# A helical minibinder on an ArsR-type domain

Our starting design is a 91-residue minibinder that lays its first two helices against the target, an HTH arsR-type domain-containing protein from Sphingomonas. Every structure and binding effect here is a model prediction, and none should be taken as an experimental finding.

Target sequence: MDDMNAIAAMSALAQPTRLAMFRLLAEAGDAGLSSGEIARRLGVPINNLTSHLAILSRAGLVESVKTGRVVTSRARRQAIDELVRFLNDDCRHF

Starting binder: MSAREKYKERFRFPLLAAKEYLKKQEKNGKLTEETIDFAFEIVSFLLHAMKEQLSSDKPANPEVVKAFDEEAEEPLRELKRYVEKYLKEKQ

The two are predicted to dock like this:
Amino acid sequence: MDDMNAIAAMSALAQPTRLAMFRLLAEAGDAGLSSGEIARRLGVPINNLTSHLAILSRAGLVESVKTGRVVTSRARRQAIDELVRFLNDDCRHF
Amino acid sequence: MSAREKYKERFRFPLLAAKEYLKKQEKNGKLTEETIDFAFEIVSFLLHAMKEQLSSDKPANPEVVKAFDEEAEEPLRELKRYVEKYLKEKQ
Repeated sequence: MDDMNAIAAMSALAQPTRLAMFRLLAEAGDAGLSSGEIARRLGVPINNLTSHLAILSRAGLVESVKTGRVVTSRARRQAIDELVRFLNDDCRHF
Repeated sequence: MSAREKYKERFRFPLLAAKEYLKKQEKNGKLTEETIDFAFEIVSFLLHAMKEQLSSDKPANPEVVKAFDEEAEEPLRELKRYVEKYLKEKQ
């Protein structure tokens, strides 16, 4: 992950609702959560989530799959791992 | 370069993210205690994630982890100074 991708990922997480959404999705693991489940757990209207999910997805932090009318989203673990490796500059080898 | 010197440099990224968030909130007229508190949460979240990965390595290097812990207060102190500068300029 280069500096620009890392800055974009941090910018996507630097919003209270988006950070809360990401934490919740990370806890849910590979199963993910529907938009309705995210809205219910955060106490946020479901129509407020669409733009936040798009921003997280564009930053590569979340992926979503639509089955019928239901959109299920999950955190991309590899994306956050890459961001954190960038931040630590992989200095564990020193 | 020592682990301490390295983390002094690496901590600029969490700090940048928090500063950019605050600049955006100020432009929108939303520089409040709530948005300031969230800026500190951004730094804390990223520092915690960095520490978790660093500590999960096998074998973990305790000297590097100690260096991380010793330097991790500085970005929080710098963000505090940055916020105080903004508040003084608004008087």

On binder helix 1, Arg10 hydrogen-bonds to the backbone of target Phe86 and Leu87, while Phe13 rests against both residues and Met10. On helix 2, Phe38 and Phe45 flank target Leu19, Glu41 forms a salt bridge with target Arg23, and Met50 and Gln53 hydrogen-bond to target Asn88.

Each candidate carries substitutions in the incumbent, the best binder so far, and is compared with it.

## The beginning of helix 1

We begin with p.Lys6Arg, p.Tyr7Phe and p.Val64Thr, which are expected to reduce affinity sharply. Binder Lys6 lies against target Asp89, whereas arginine reaches Asp90, Cys91 and Phe94. Phe7 settles on target Cys91, where tyrosine only grazes Asn88, and Thr64 brushes the target's tail. These added contacts do not explain the loss. The starting design stays.

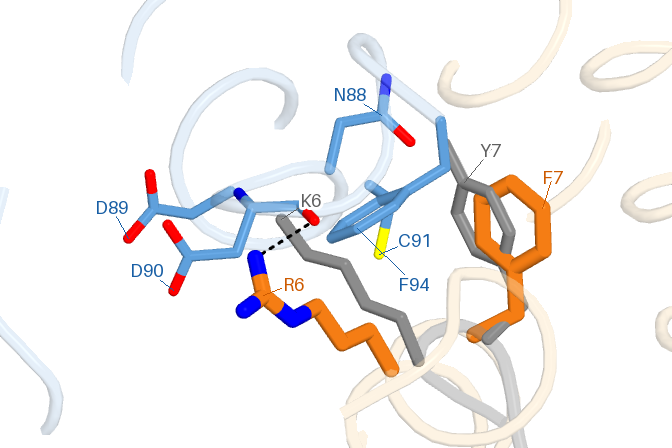
Binder p.Lys6Arg and p.Tyr7Phe near target Asp89, Asp90 and Cys91, with old side chains gray, new ones orange and target residues blue. In every panel, a dashed line is a polar contact in that particular model; the text counts only contacts that most of the models share.

## The aromatic centre

Next come p.Tyr7Phe, p.Phe38Ala and p.Glu41Asp, and a large reduction in affinity is expected. In the incumbent, Phe38 covers target Ala14, Gln15, Pro16 and Leu19. Alanine cannot span that surface, and the shorter aspartate may fall short of target Arg23. The candidate has no reliable placement on the target, so these reasons are inferences.

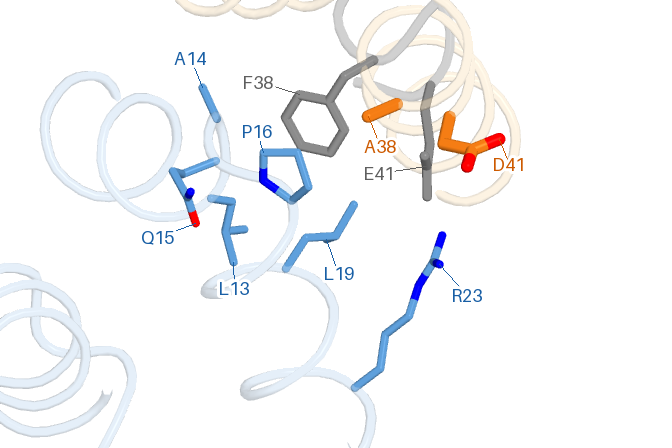
Binder p.Phe38Ala and p.Glu41Asp beside target Pro16, Leu19 and Arg23.

The combination of p.Phe13Tyr, p.Leu16Val and p.Phe45Ile is also expected to reduce affinity greatly. No dependable complex emerges. Tyrosine brings a hydroxyl toward greasy target Met10 and Leu87, and isoleucine lacks the flat ring that lies on Leu19 and Arg23. Binder Leu16 has no steady target contact, so valine there might act through the fold.

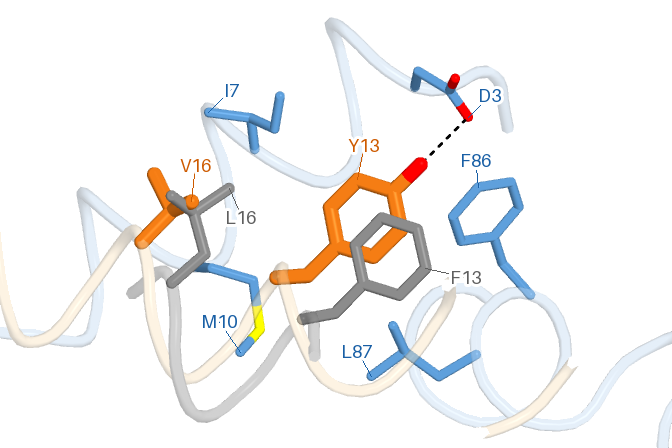
Binder p.Phe13Tyr and p.Leu16Val, with target Met10, Phe86 and Leu87.

## Binder position 10 and the helix faces

With p.Arg10Ala, p.Pro14Glu and p.Leu16Ile, we expect affinity to fall steeply. Alanine cannot make the arginine's hydrogen bonds to the target backbone, and glutamate puts a charge where proline skims target Leu87. Either could explain why the binder finds no settled position.

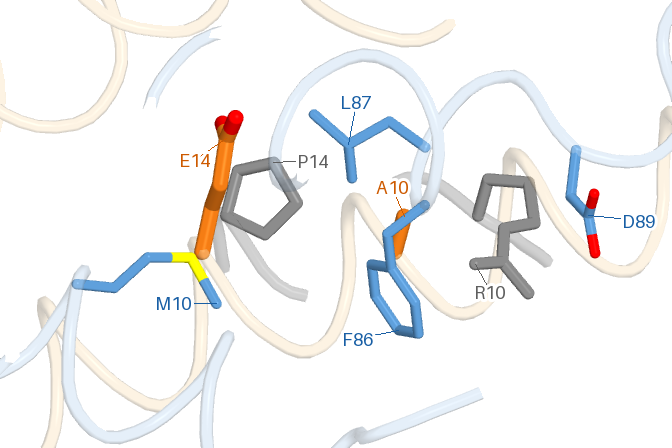
Binder p.Arg10Ala and p.Pro14Glu near target Phe86, Leu87 and Asp89.

A candidate bearing p.Arg10Pro, p.Tyr21Arg and p.Glu41Ile is expected to lose much of its affinity. Its binding mode is unresolved. Proline removes the same hydrogen bonds and may distort helix 1, arginine replaces the ring on target Pro16, and isoleucine cannot pair with target Arg23.

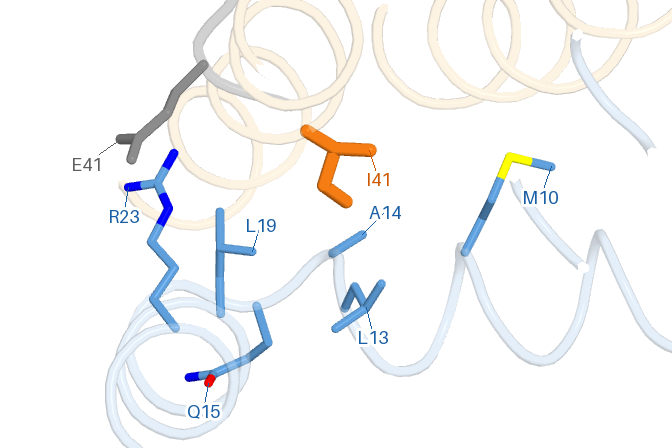
Binder p.Glu41Ile, overlaid on the incumbent's pose, near target Leu19 and Arg23.

Now take p.Arg10Gly, p.Ala17Leu and p.Phe45Pro, together expected to reduce affinity severely. Glycine and proline both tend to destabilize helices, and here they replace side chains that hold target Phe86 and Leu19, respectively. Leucine adds bulk near target Met10. Without a trustworthy complex, we cannot separate these effects.

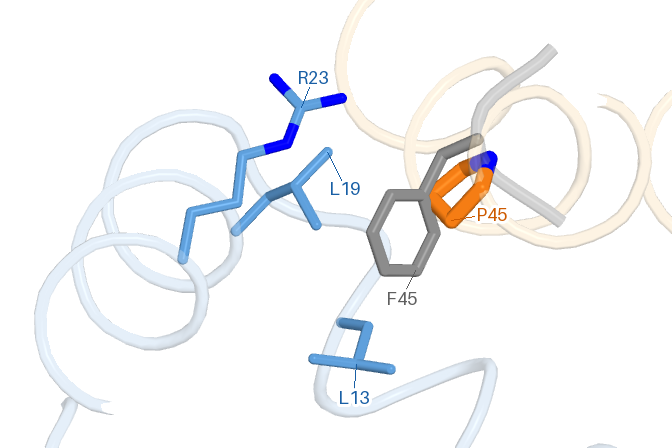
Binder p.Phe45Pro, superposed on the incumbent's pose, with target Leu13, Leu19 and Arg23.

For p.Tyr7Glu, p.Phe13Leu and p.Ala17Val, the expectation is a major drop in affinity. The placement is again uncertain. Glutamate may be repelled by target Asp89 and Asp90, and leucine may fit differently against Phe86 and Leu87. Valine enlarges a side chain that scarcely reaches target Met10.

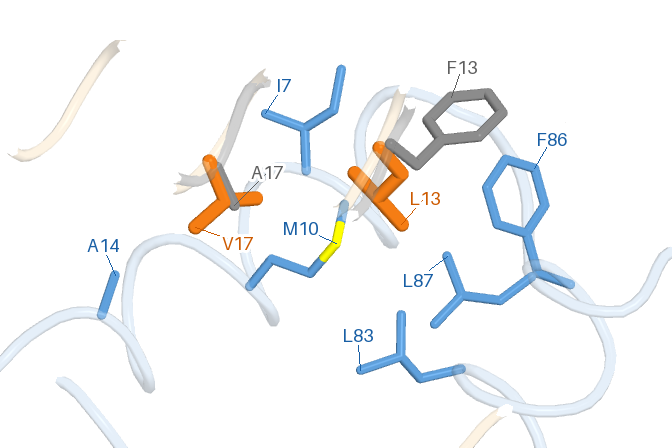
Binder p.Phe13Leu and p.Ala17Val, placed in the incumbent's pose, near target Met10, Phe86 and Leu87.

Combining p.Arg10Leu, p.Glu41Ser and p.Leu46Glu is expected to reduce affinity drastically. Binder Leu46 sits against target Met10 and Leu87, where burying a glutamate would probably be costly. The other substitutions give up the backbone hydrogen bonds and the salt bridge to target Arg23, and no convincing arrangement remains.

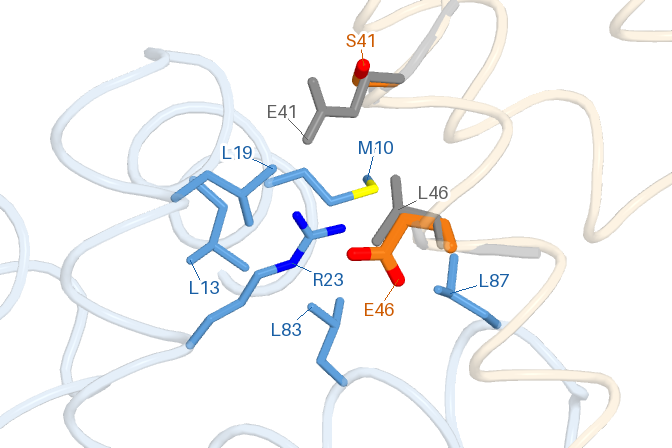
Binder p.Leu46Glu and p.Glu41Ser, set in the incumbent's pose, with target Met10, Arg23 and Leu87.

## The middle of helix 2

We turn to p.Phe45Trp, p.Ala49Leu and p.Asp57Asn, for which much reduced affinity is expected. Tryptophan may crowd target Leu19 and Arg23, and leucine may do likewise where alanine just reaches Val84. The binder's loop residue Asp57 has no consistent partner. Crowding is only a guess, since the complex is poorly defined.

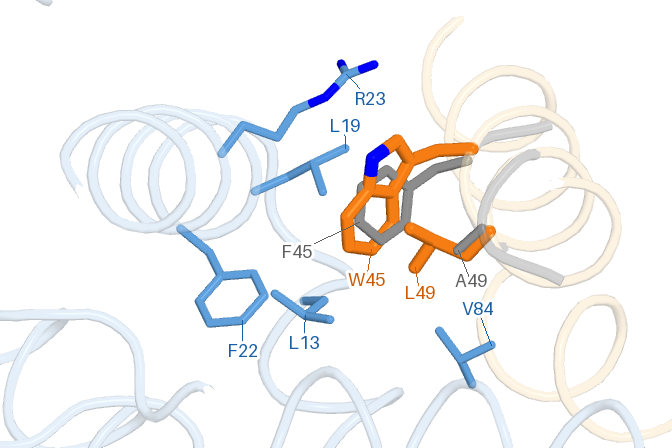
Binder p.Phe45Trp and p.Ala49Leu beside target Leu19, Arg23 and Val84.

The set p.Lys6Leu, p.Ala17Glu and p.Phe45Ala is expected to cut affinity heavily. Leucine removes a positive charge beside target Asp89, glutamate brings a negative one toward Met10, and alanine would leave Leu19 less covered. This candidate cannot be positioned reliably either, and the starting design is still the incumbent.

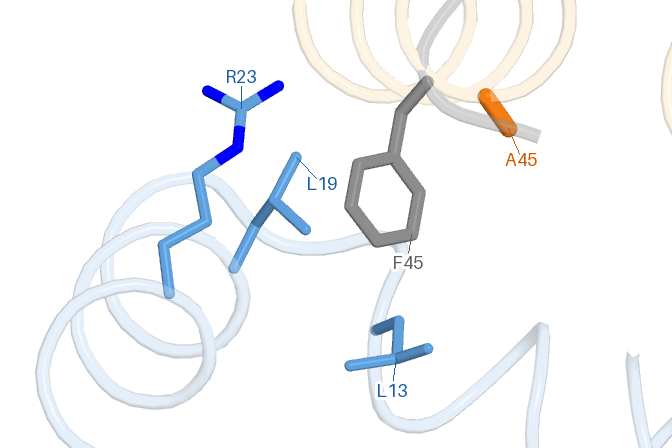
Binder p.Phe45Ala, laid onto the incumbent's pose, near target Leu19 and Arg23.

## The target's tail and hydrophobic face

Here we have p.Lys6Arg, p.Tyr7Phe and p.Ile42Phe, a combination expected to enhance affinity. Arg6 trades the lysine's contact with target Asp89 for a salt bridge to Asp90, and Phe7 lies on Cys91. Where binder Ile42 meets only target Ala14, phenylalanine also reaches Met10 and Leu13, plausibly filling out the hydrophobic centre.

The first candidate shares the substitutions at 6 and 7, so the difference lies in gaining Phe42, keeping Val64, or both. All three substitutions carry forward in the new incumbent.

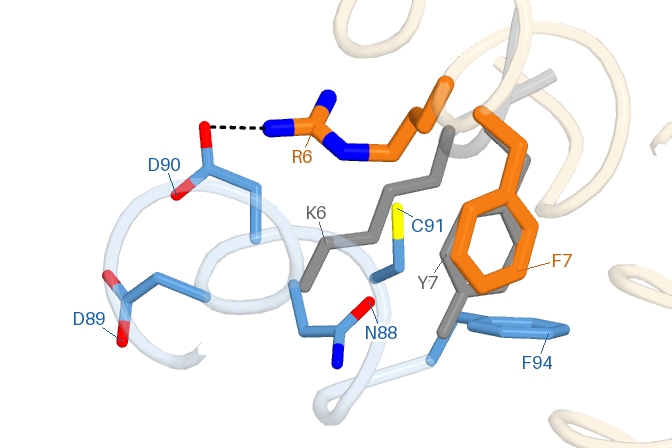
Binder p.Lys6Arg and p.Tyr7Phe with target Asp89, Asp90 and Cys91.

Adding p.Phe45Tyr, p.Met50Lys and p.Val64Ala is expected to leave affinity about unchanged. Tyrosine keeps the phenylalanine's contacts with target Leu19, Phe22, Arg23 and Ile80. Lys50 gives up the methionine's packing on target Leu87 but hydrogen-bonds to the backbone of Val84 and Asn88. Position 64 shifts from target Cys91 and Phe94 to Arg92. Gains and losses may cancel, and the incumbent stays.

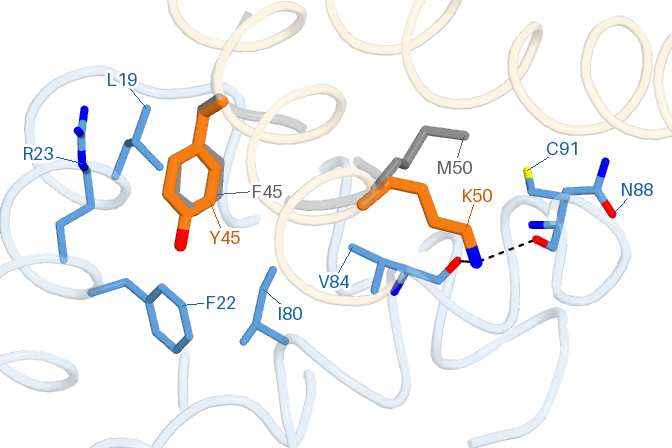
Binder p.Phe45Tyr and p.Met50Lys near target Leu19, Phe22, Val84 and Asn88.

## Along helix 1

With p.Arg10Lys, p.Pro14Val and p.Ala17Val, enhanced affinity is expected. Lysine keeps the hydrogen bond to the backbone of target Phe86, loses the one to Leu87, and forms a salt bridge with Asp89. Val14 adds target Met10 to the proline's contact with Leu87, and removing proline may steady the helix. Val17 rests on target Met10, which alanine only brushes.

No single substitution can claim the gain, but valine at 17 is evidently tolerated here, despite its earlier appearance beside Glu7 and Leu13 in the binder. This candidate becomes the incumbent.

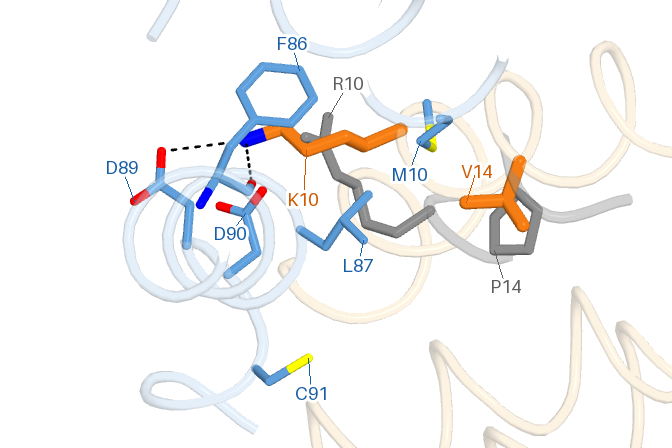
Binder p.Arg10Lys and p.Pro14Val beside target Met10, Phe86, Leu87 and Asp89.

Introducing p.Arg6Lys, p.Lys10Trp and p.Phe42Ile is expected to reduce affinity substantially. Two of these restore starting residues, putting at risk the salt bridge to target Asp90 and the packing on Met10 and Leu13. Tryptophan is bulky and has no charge to offer target Asp89. No clear binding geometry results, and we keep the incumbent.

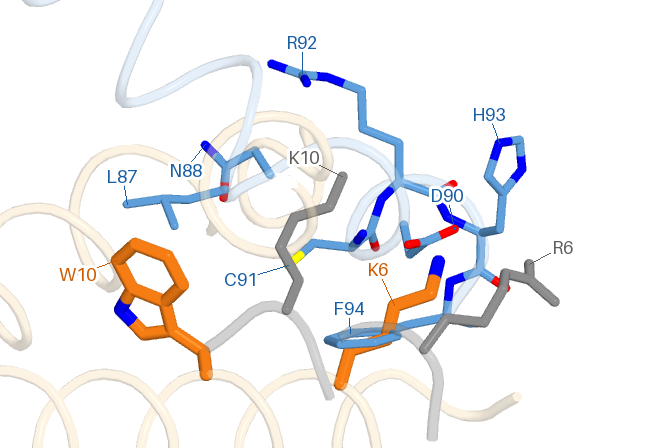
Binder p.Lys10Trp and p.Arg6Lys, overlaid on the incumbent's pose, near target Leu87, Asp90 and Cys91.

From p.Ala3Asn, p.Arg4Glu and p.Phe13Ile, we expect essentially no change in affinity. Binder positions 3 and 4 let go of target His93 and Phe94. Isoleucine keeps target Phe86 but loses the ring's contacts with Asp3 and Ile7, while binder Gln53 gains a hydrogen bond to the backbone of target Arg85. Position 13 therefore need not be aromatic in this setting. The incumbent stands.

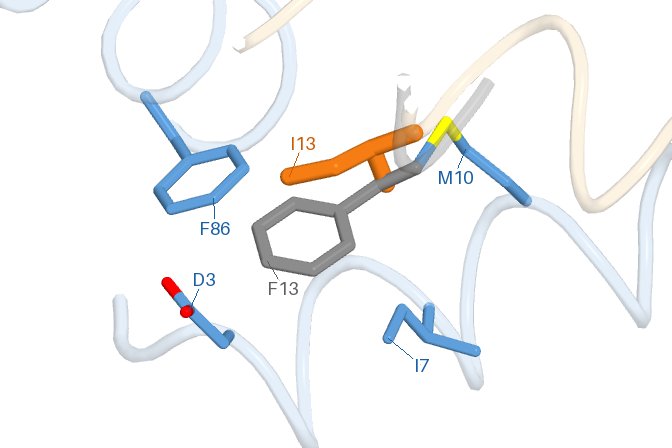
Binder p.Phe13Ile with target Asp3, Ile7, Met10 and Phe86.

Together, p.Arg4Tyr, p.Lys10Phe and p.Phe42Met are expected to reduce affinity by a wide margin. Phenylalanine can supply neither the lysine's hydrogen bond nor its salt bridge, and flexible methionine may cover target Met10, Leu13 and Ala14 less well than a ring. Tyrosine alters the contact with target Phe94. The complex is too uncertain to apportion blame, and nothing carries forward.

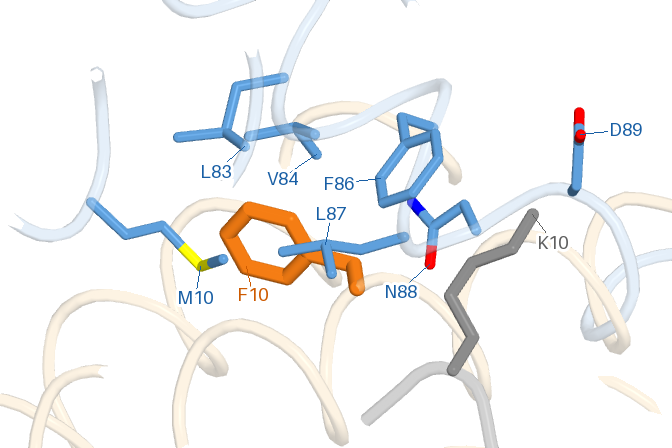
Binder p.Lys10Phe, superposed on the incumbent's pose, near target Phe86, Leu87 and Asp89.

## What the target asks of a binder

The best design overall carries p.Lys6Arg, p.Tyr7Phe, p.Arg10Lys, p.Pro14Val, p.Ala17Val and p.Ile42Phe. Its interface is modelled with confidence, and it is expected to bind more tightly than the start.

Final binder: MSARERFKEKFRFVLLVAKEYLKKQEKNGKLTEETIDFAFEFVSFLLHAMKEQLSSDKPANPEVVKAFDEEAEEPLRELKRYVEKYLKEKQ

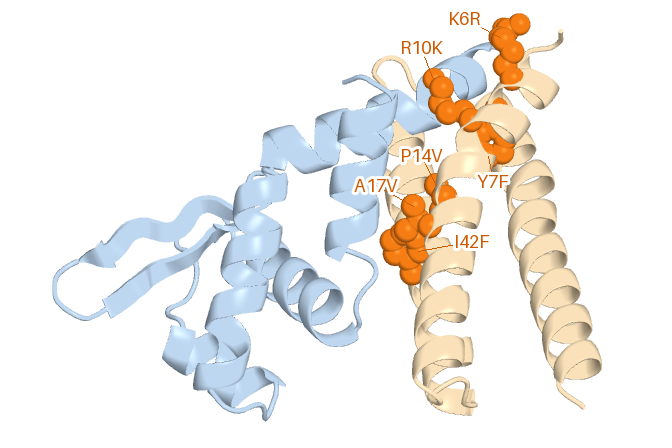
The final complex, with the target pale blue, the binder pale orange and side chains that differ from the start as orange spheres.

Because substitutions always come in groups, these lessons are patterns rather than isolated effects. The predictions favor hydrophobic cover for target Met10, Leu13, Ala14 and Leu87, supplied by binder Val14, Val17, Phe42 and Leu46. They also favor rings around target Pro16 and Leu19, with Tyr21, Phe38, and phenylalanine or tyrosine at binder position 45.

At the edges, they favor complementary charges: binder Arg6 for target Asp90, Lys10 for Asp89 and Glu41 for Arg23. Position 10 appears to need a long, positive side chain that also hydrogen-bonds to the backbone of target Phe86. Binder Phe7 and Gln53 add contacts with target Cys91 and Asn88, respectively, while positions 3, 4, 13 and 50 allow some variation.

The predictions argue against uncharged residues at binder position 10, loss of Glu41, shrinking the rings at 38 or 45, new prolines in the helices, and acidic side chains facing the target's hydrophobic patch.